# Shaping a nanobody against a RiboL-PSP-HEPN domain protein

## The starting interface

The starting design is a 114-residue nanobody that lies across the helices and both chain ends of its target, a RiboL-PSP-HEPN domain-containing protein from Actinomycetes. Structures and outcomes here are computed, not measured, with each sequence change judged by how its predicted interface rates. Residues are numbered sequentially along each chain, not by an antibody scheme.

Target sequence: MSTKLAAYEDFVNSTAELNLLLAVRPQSPLVPRADEAIQLENAVHRACLVLLVAHFEGFAKGALSEYVDEVCAVRPPARKVPPAFLELFTRDRIQEIASLPPGVDRVHRTRRLFTAFSALWDQERTIDPQVISSKILARQMTSLKPDVLRESFALIGIDDIIDSATLHLQDSGLSVRVDIKLEEIVNKRNLIAHGDYSVKPTSTDLEDYVKFFMAVGNAFSLCVVRAIEEACTLRPPV

Starting nanobody: DVQLQESGGGLVQAGGSLRLSCAASGSIFSNASVGWWRQAPGKEREFVARIGVKGSILLADSVKGRFTISIDSAENTLALQMNRLKPEDTAVYYCFAYNGGHYWGQGTQVTVSS

In silico complex, binder last:
Amino acid sequence: MSTKLAAYEDFVNSTAELNLLLAVRPQSPLVPRADEAIQLENAVHRACLVLLVAHFEGFAKGALSEYVDEVCAVRPPARKVPPAFLELFTRDRIQEIASLPPGVDRVHRTRRLFTAFSALWDQERTIDPQVISSKILARQMTSLKPDVLRESFALIGIDDIIDSATLHLQDSGLSVRVDIKLEEIVNKRNLIAHGDYSVKPTSTDLEDYVKFFMAVGNAFSLCVVRAIEEACTLRPPV
Amino acid sequence: DVQLQESGGGLVQAGGSLRLSCAASGSIFSNASVGWWRQAPGKEREFVARIGVKGSILLADSVKGRFTISIDSAENTLALQMNRLKPEDTAVYYCFAYNGGHYWGQGTQVTVSS
């Protein structure tokens, strides 16, 4: 067993459900006509595509959350995490305070901002887990659009998660632009979600999409594991 | 206060295997980032392997494919299985656990002869 991300193992395990759904066969008493059997098969395939994309989205958010959870457990010096990571939580708190009416509560929260969050900006102070949140970070990932993924993973120090995944797939023998194929699949999911029944992925399409997302997920996992290593690898004292 | 104790070190020929264990005086391994560092003679300490709080496994590039890290929750032990050992793996191996506190073992010597 080698380097792995727990969120990726969860994603891989989730694909077993899709294999079960793809094995479903229409039964005569419940689906007596051949045209109804074809309609059922297409409906199952559309459902599999929607589930596959939803599972990958959960994986990507889980990967971001795993970085924060590790940082909270290890409590590294603030210099070990990207400045953009620290700025996110500071900005989120500033926006929260700014939305309050003037008064005693606003003054108290402003005071806490400067006493609790100022330490994040001292590079040698250890991270206080009370001022960071995996939920706030995961919420930045609003979609699976390639540029949203790039921006979200940049917050944990990954320069270009999409280009890294494309190179990784090429090194493993898959000559595919990740941004293009990801948008294609996500657009099909969106059409299905809006009731476009002309979208009819085949079992062959779904096998290809599973292979694609497993490869991309593995590439993302390696990047996040490296980001965790950079933030959370602390030399023991003498 | 948590105490960590390594065992399983020793002398082995190149290409051989060893399994290190780390026992804890408390139930630390279920809620901590845990792993192994090593220090070769005259060298700085080097990260070897870690299991994150969510079960993620991080291995140093120098040991990928050769070493395996695991937790036995029932025995409350952390293990490092070391295969295809090289003379460069000769070091004192230290167990660590981070759960907000930072805890270290005393180390166990691994010597790989050519």

The binder's CDR2 pairs backbone to backbone with the target's N-terminal strand (Ser2 to Lys4). It also meets an acidic helix face bearing Glu66, Asp69 and Glu70, and a second helical patch around Val225. CDR3 rests by the target's Ala73, Val74 and Leu234, while the binder's framework residues Trp37 and Trp104 hold the C-terminal tail. Every substitution is made in the binder, on the best design so far, called the current lead.

## CDR3 beside Val74 and Leu234

In trial 1, Tyr98→Arg gives a far poorer predicted binder. Tyr98 lies against the target's Val74 and Leu234 and hydrogen-bonds to the Leu234 backbone. With arginine, no reliable complex emerges, perhaps because a charge sits badly among these nonpolar side chains. The starting design stays.

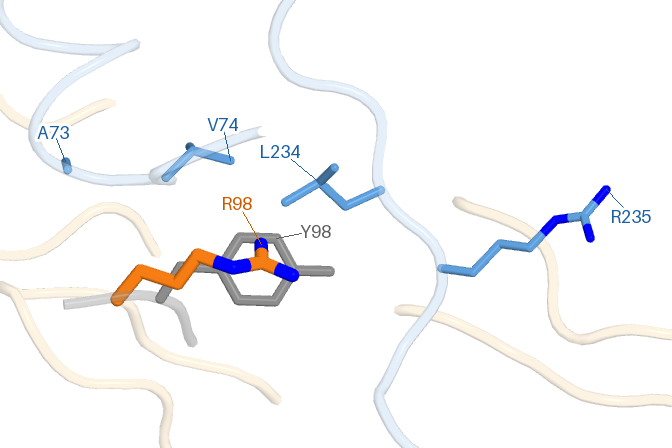
Tyr98→Arg near the target's Ala73, Val74, Leu234 and Arg235, with the old side chain gray, the new one orange and target residues blue. Dashes in these pictures mark polar contacts in a single prediction; the text counts only contacts that most of the models share.

Trial 2 makes His102→Phe, and computed binding goes down sharply. His102 touches the target's Leu234 and hydrogen-bonds to the backbone of Val74. Phenylalanine offers a ring but cannot make that bond, a plausible cause, though the variant's placement is too uncertain to tell. Histidine is retained.

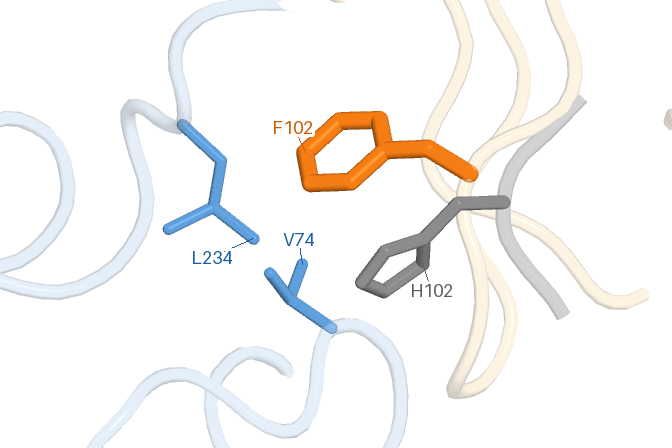
His102→Phe, overlaid on the earlier design's pose, beside the target's Val74 and Leu234.

## CDR2 and CDR3 along the acidic helix

Trial 3 pairs Lys54→Ile with Ile57→Val and comes out far behind in the prediction. Lys54 lies along the target's Glu66 and forms a salt bridge with Asp69, while the backbone of Ile57 bonds to that of the target's Lys4. The variant has no dependable binding geometry. Removing a positive charge from an acidic surface may be costly, but the two effects cannot be separated, and neither substitution is kept.

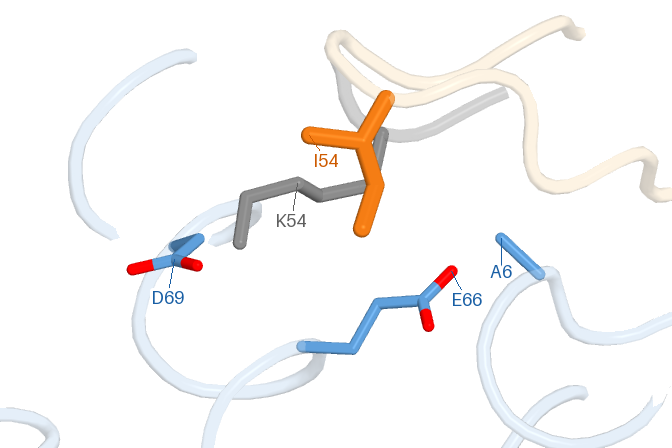
Lys54→Ile, overlaid on the earlier design's pose, with the target's Ala6, Glu66 and Asp69.

Lys54→Arg and Tyr98→Ala, combined in trial 4, are predicted to strengthen binding. Arg54 preserves the salt bridge to the target's Asp69 and lies along Ser65 as well as Glu66. Ala98 still touches Val74 but gives up the tyrosine's contacts with Leu234, which thus appear dispensable. Either substitution could account for the gain, and both enter the current lead.

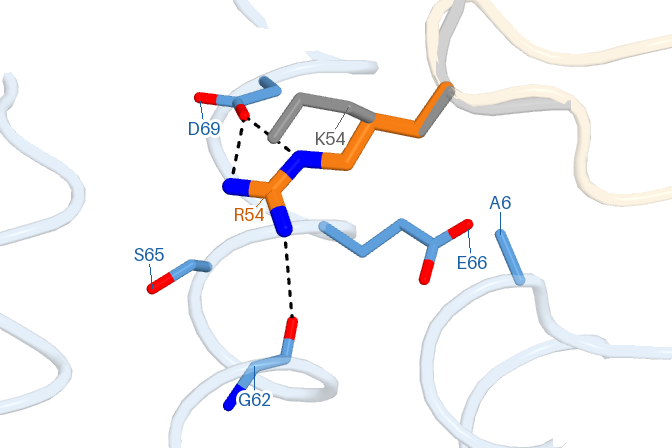
Lys54→Arg among the target's Ala6, Gly62, Ser65, Glu66 and Asp69.

## The N-terminal strand and the Val225 patch

Trial 5, Ile57→Leu with Leu58→Tyr, yields a better predicted binder. Leu57 keeps the backbone bond to the target's Lys4, and its packing shifts from Lys4 to Met1. The larger Tyr58 adds Ile228 to the leucine's partners, Val225 and Glu229. The binder's Leu59 and Gly65 also engage Met1, although its Arg50 loses touch with Cys232. A closer hold on the target's N-terminus may explain the result, and the pair is carried forward.

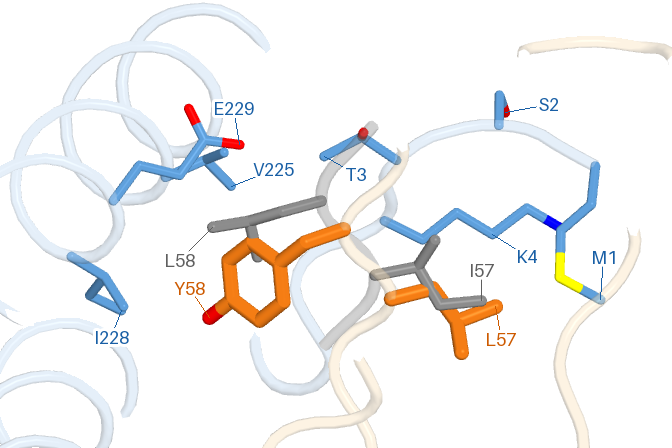
Leu58→Tyr and Ile57→Leu with the target's Met1 to Lys4, Val225, Ile228 and Glu229.

With Tyr58→Ile in trial 6, computed binding is essentially unchanged. Isoleucine meets the same target residues, Val225, Ile228 and Glu229, suggesting that the aromatic ring is not required. The binder's Arg50 regains its bond to the Cys232 backbone, while Leu59 and Gly65 release Met1. The current lead keeps tyrosine.

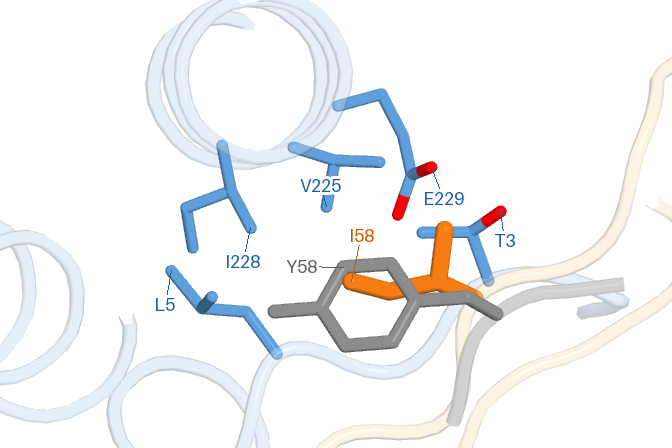
Tyr58→Ile beside the target's Thr3, Leu5, Val225, Ile228 and Glu229.

Leu57→Val, in trial 7, is predicted to weaken binding. Valine loses the contact with the target's Met1, and its backbone bonds to Thr3 in place of Lys4. The binder's nearby Leu59 also loses its hold on Met1, Ser2 and Thr3. The shorter side chain seems to disturb the strand pairing, and leucine stays.

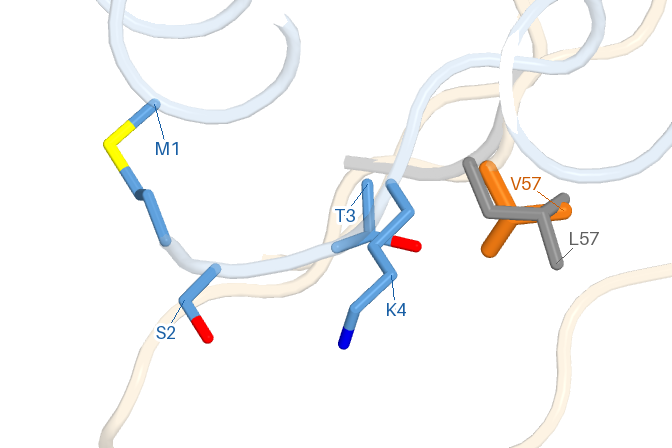
Leu57→Val next to the target's Met1, Ser2, Thr3 and Lys4.

## Around Glu70 and its neighbors

Trial 8 introduces Ser33→Tyr and Ala98→Trp, and the design falls far behind in the prediction. Ser33, in CDR1, hydrogen-bonds to the target's Glu70, and Ala98 touches Val74. With both enlarged, the nanobody cannot be placed with confidence. Crowding is possible, although position 98 accommodates tyrosine in the starting design. Both substitutions are dropped.

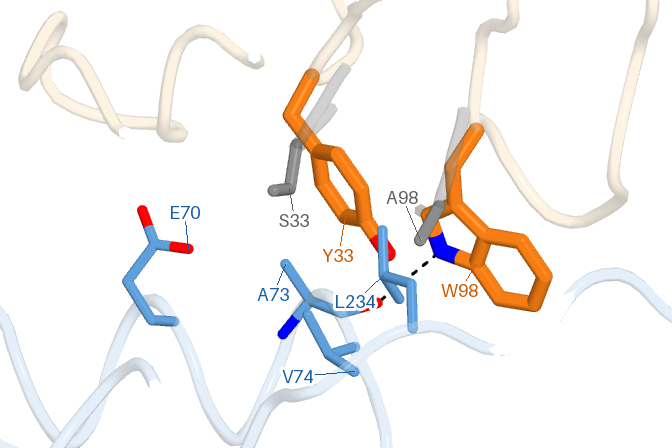
Ser33→Tyr and Ala98→Trp near the target's Glu70, Ala73, Val74 and Leu234.

Computed binding goes up with Gly52→Leu in trial 9. Glycine, lacking a side chain, only grazes the target's Glu70. Leucine rests against both Glu70 and Ile228, apparently filling a space between the helices with nonpolar surface. Around it, the binder's Tyr58 trades Ile228 for Met1, and Arg50 recovers its bond to the Cys232 backbone. This gain traces to a single substitution, and Leu52 joins the current lead.

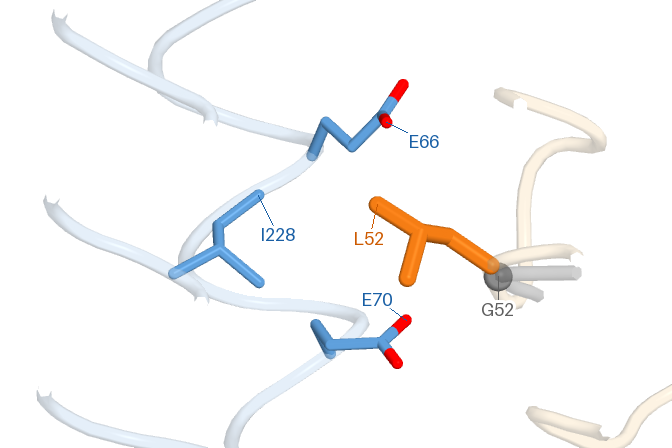
Gly52→Leu with the target's Glu66, Glu70 and Ile228.

In trial 10, Arg54→Pro together with Ser56→Arg produces a much poorer predicted binder. Arg54 supplies the salt bridge to the target's Asp69. Ser56 nestles against Leu5 and hydrogen-bonds to Glu66 and the Ala6 backbone. No convincing complex forms for the variant. Proline removes a charge and constrains the loop, and arginine may be too large for the serine's niche, so either could be responsible. Neither is kept.

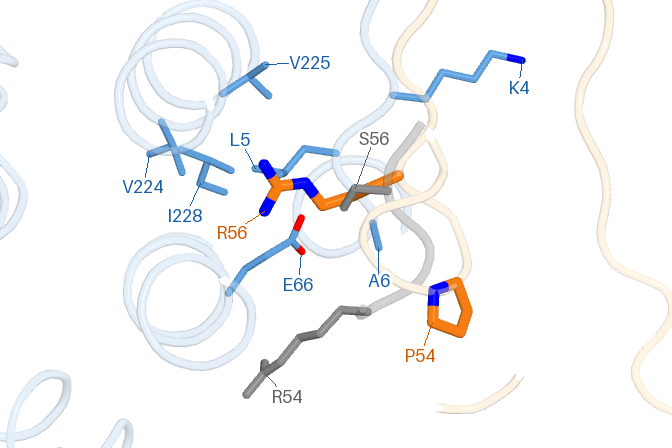
Ser56→Arg and Arg54→Pro, overlaid on the earlier design's pose, with the target's Lys4, Leu5, Ala6, Glu66, Val224, Val225 and Ile228.

Ser33→Tyr and Tyr58→Ser, in trial 11, are predicted to weaken binding greatly. Tyr33 exchanges the serine's bond to the target's Glu70 for contacts with Val74, Cys232 and Thr233. Ser58 abandons Met1, Thr3 and Val225 and only brushes Glu229. The binder's Arg50 also loses its links to Glu70 and Cys232. The new contacts evidently fail to offset these losses, which cannot be assigned to one substitution. The current lead stands.

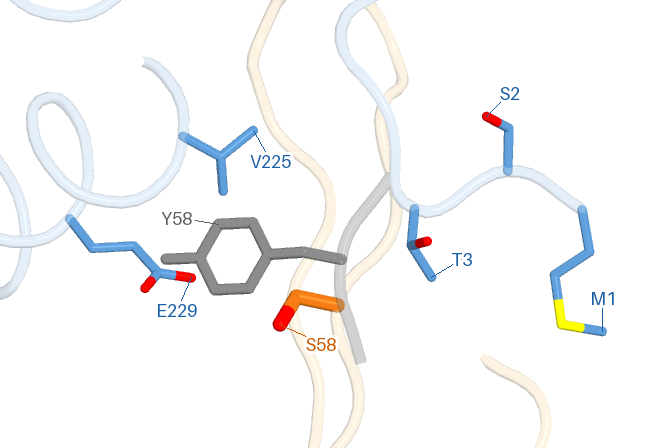
Tyr58→Ser beside the target's Met1, Ser2, Thr3, Val225 and Glu229.

Trial 12 combines Arg50→Tyr with Val53→Asn, and computed binding drops steeply. Arg50 forms a salt bridge with the target's Glu70 and bonds to the Cys232 backbone, while Val53 lies over Asp69, Glu70 and Ala73. The variant's position is unresolved, but its chemistry suggests two costs: a lost charge pair and a polar amide in place of nonpolar packing. The pair is discarded.

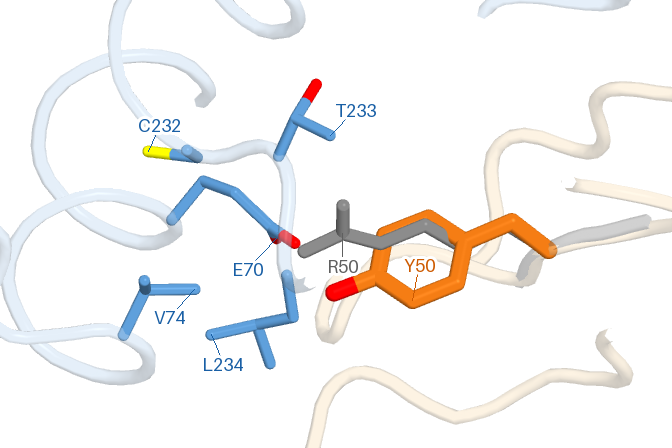
Arg50→Tyr, overlaid on the earlier design's pose, with the target's Glu70, Val74, Cys232, Thr233 and Leu234.

## The strand edge and the flanks of the site

Leu57→Ile, in trial 13, comes out level in the prediction. Leu57 bonds through its backbone to the target's Thr3 and Lys4 and leans on Lys4, whereas isoleucine only skims Ser2 to Lys4. The contacts do not explain why so little changes. Since isoleucine and valine both branch close to the backbone, the result in trial 7 may reflect size more than branching. Leucine remains.

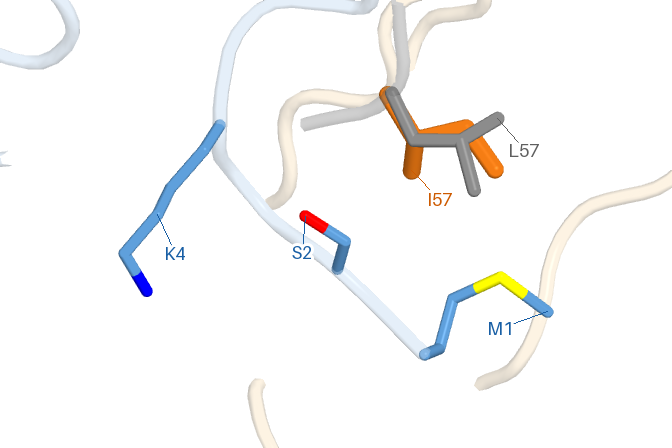
Leu57→Ile near the target's Met1, Ser2 and Lys4.

Trial 14 makes Tyr58→Ile on the current lead and comes out ahead in the prediction. Isoleucine keeps the tyrosine's contacts with the target's Met1 and Val225 but sheds Thr3 and Glu229, and the binder's Asp61 now reaches Met1. The same substitution is neutral in trial 6, before Leu52 is present. With Leu52 covering Ile228, a compact neighbor may fit better, showing how a substitution's value can depend on its surroundings. Ile58 is adopted.

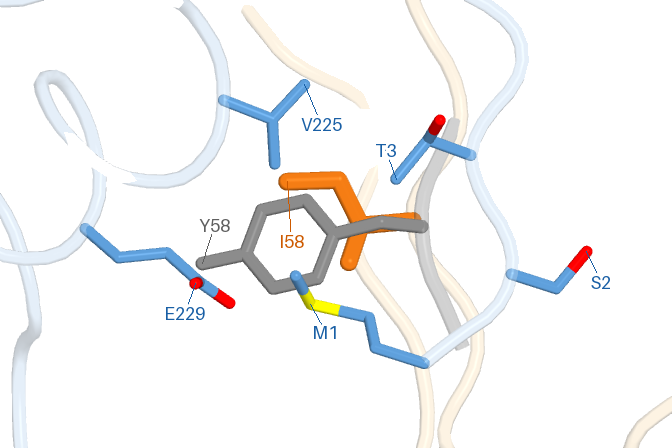
Tyr58→Ile with the target's Met1, Ser2, Thr3, Val225 and Glu229.

With Leu52→Gly and His102→Glu, trial 15 gives a far poorer predicted binder. Gly52 leaves the target's Ile228 and scarcely reaches Glu70, while the binder's Val53 and Arg54 lose packing on the acidic helix. Glu102 still touches Leu234 but lacks the hydrogen bond to the Val74 backbone. Trials 9 and 2 suggest that both changes could contribute, and neither is kept.

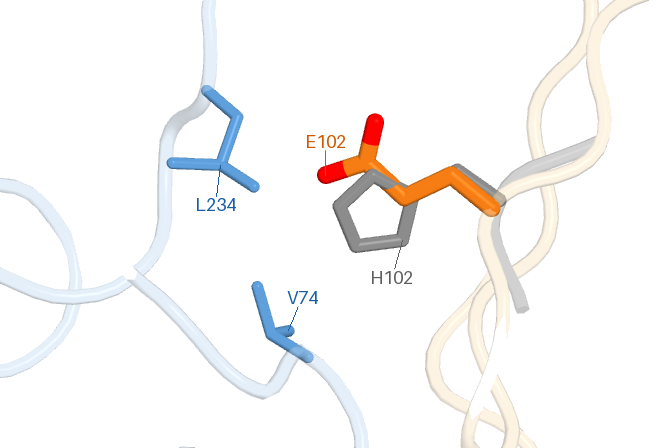
His102→Glu beside the target's Val74 and Leu234.

## What the target asks of a binder

The best design is that of trial 14, a far better predicted binder than the start, with a confidently modelled interface. It carries Gly52→Leu, Lys54→Arg, Ile57→Leu, Leu58→Ile and Tyr98→Ala.

Final nanobody: DVQLQESGGGLVQAGGSLRLSCAASGSIFSNASVGWWRQAPGKEREFVARILVRGSLILADSVKGRFTISIDSAENTLALQMNRLKPEDTAVYYCFAANGGHYWGQGTQVTVSS

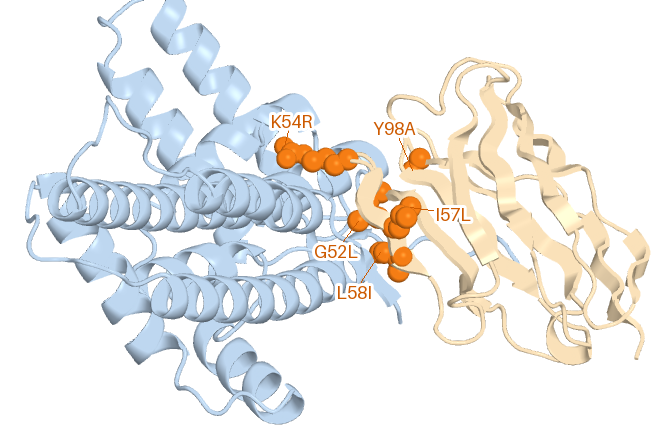
The whole final complex, with the target pale blue, the binder pale orange and side chains that differ from the start as orange spheres.

The predictions favor a CDR2 that combines positive charge with aliphatic packing. Binder residues Arg50 and Arg54 pair with the target's Glu70 and Asp69, Leu52 reaches Ile228, and Val53 covers Ala73. Leucine or isoleucine suits position 57 along the N-terminal strand, and once Leu52 is present, isoleucine is preferred at 58, against Met1 and Val225.

Small hydrogen-bonding serines at binder positions 33 and 56 meet the target's Glu70 and Glu66. In CDR3, alanine suffices at 98, and histidine at 102 provides a bond to the Val74 backbone. The framework's Trp37 and Trp104 hold the tail from Leu234 onward, though neither is varied here.

The predictions argue against valine at binder position 57, glycine at 52, arginine at 98 and phenylalanine at 102. On less direct evidence from paired substitutions, they also disfavor removing the positive charge at 50 or 54, enlarging 33 or 56, and shrinking 58 to serine.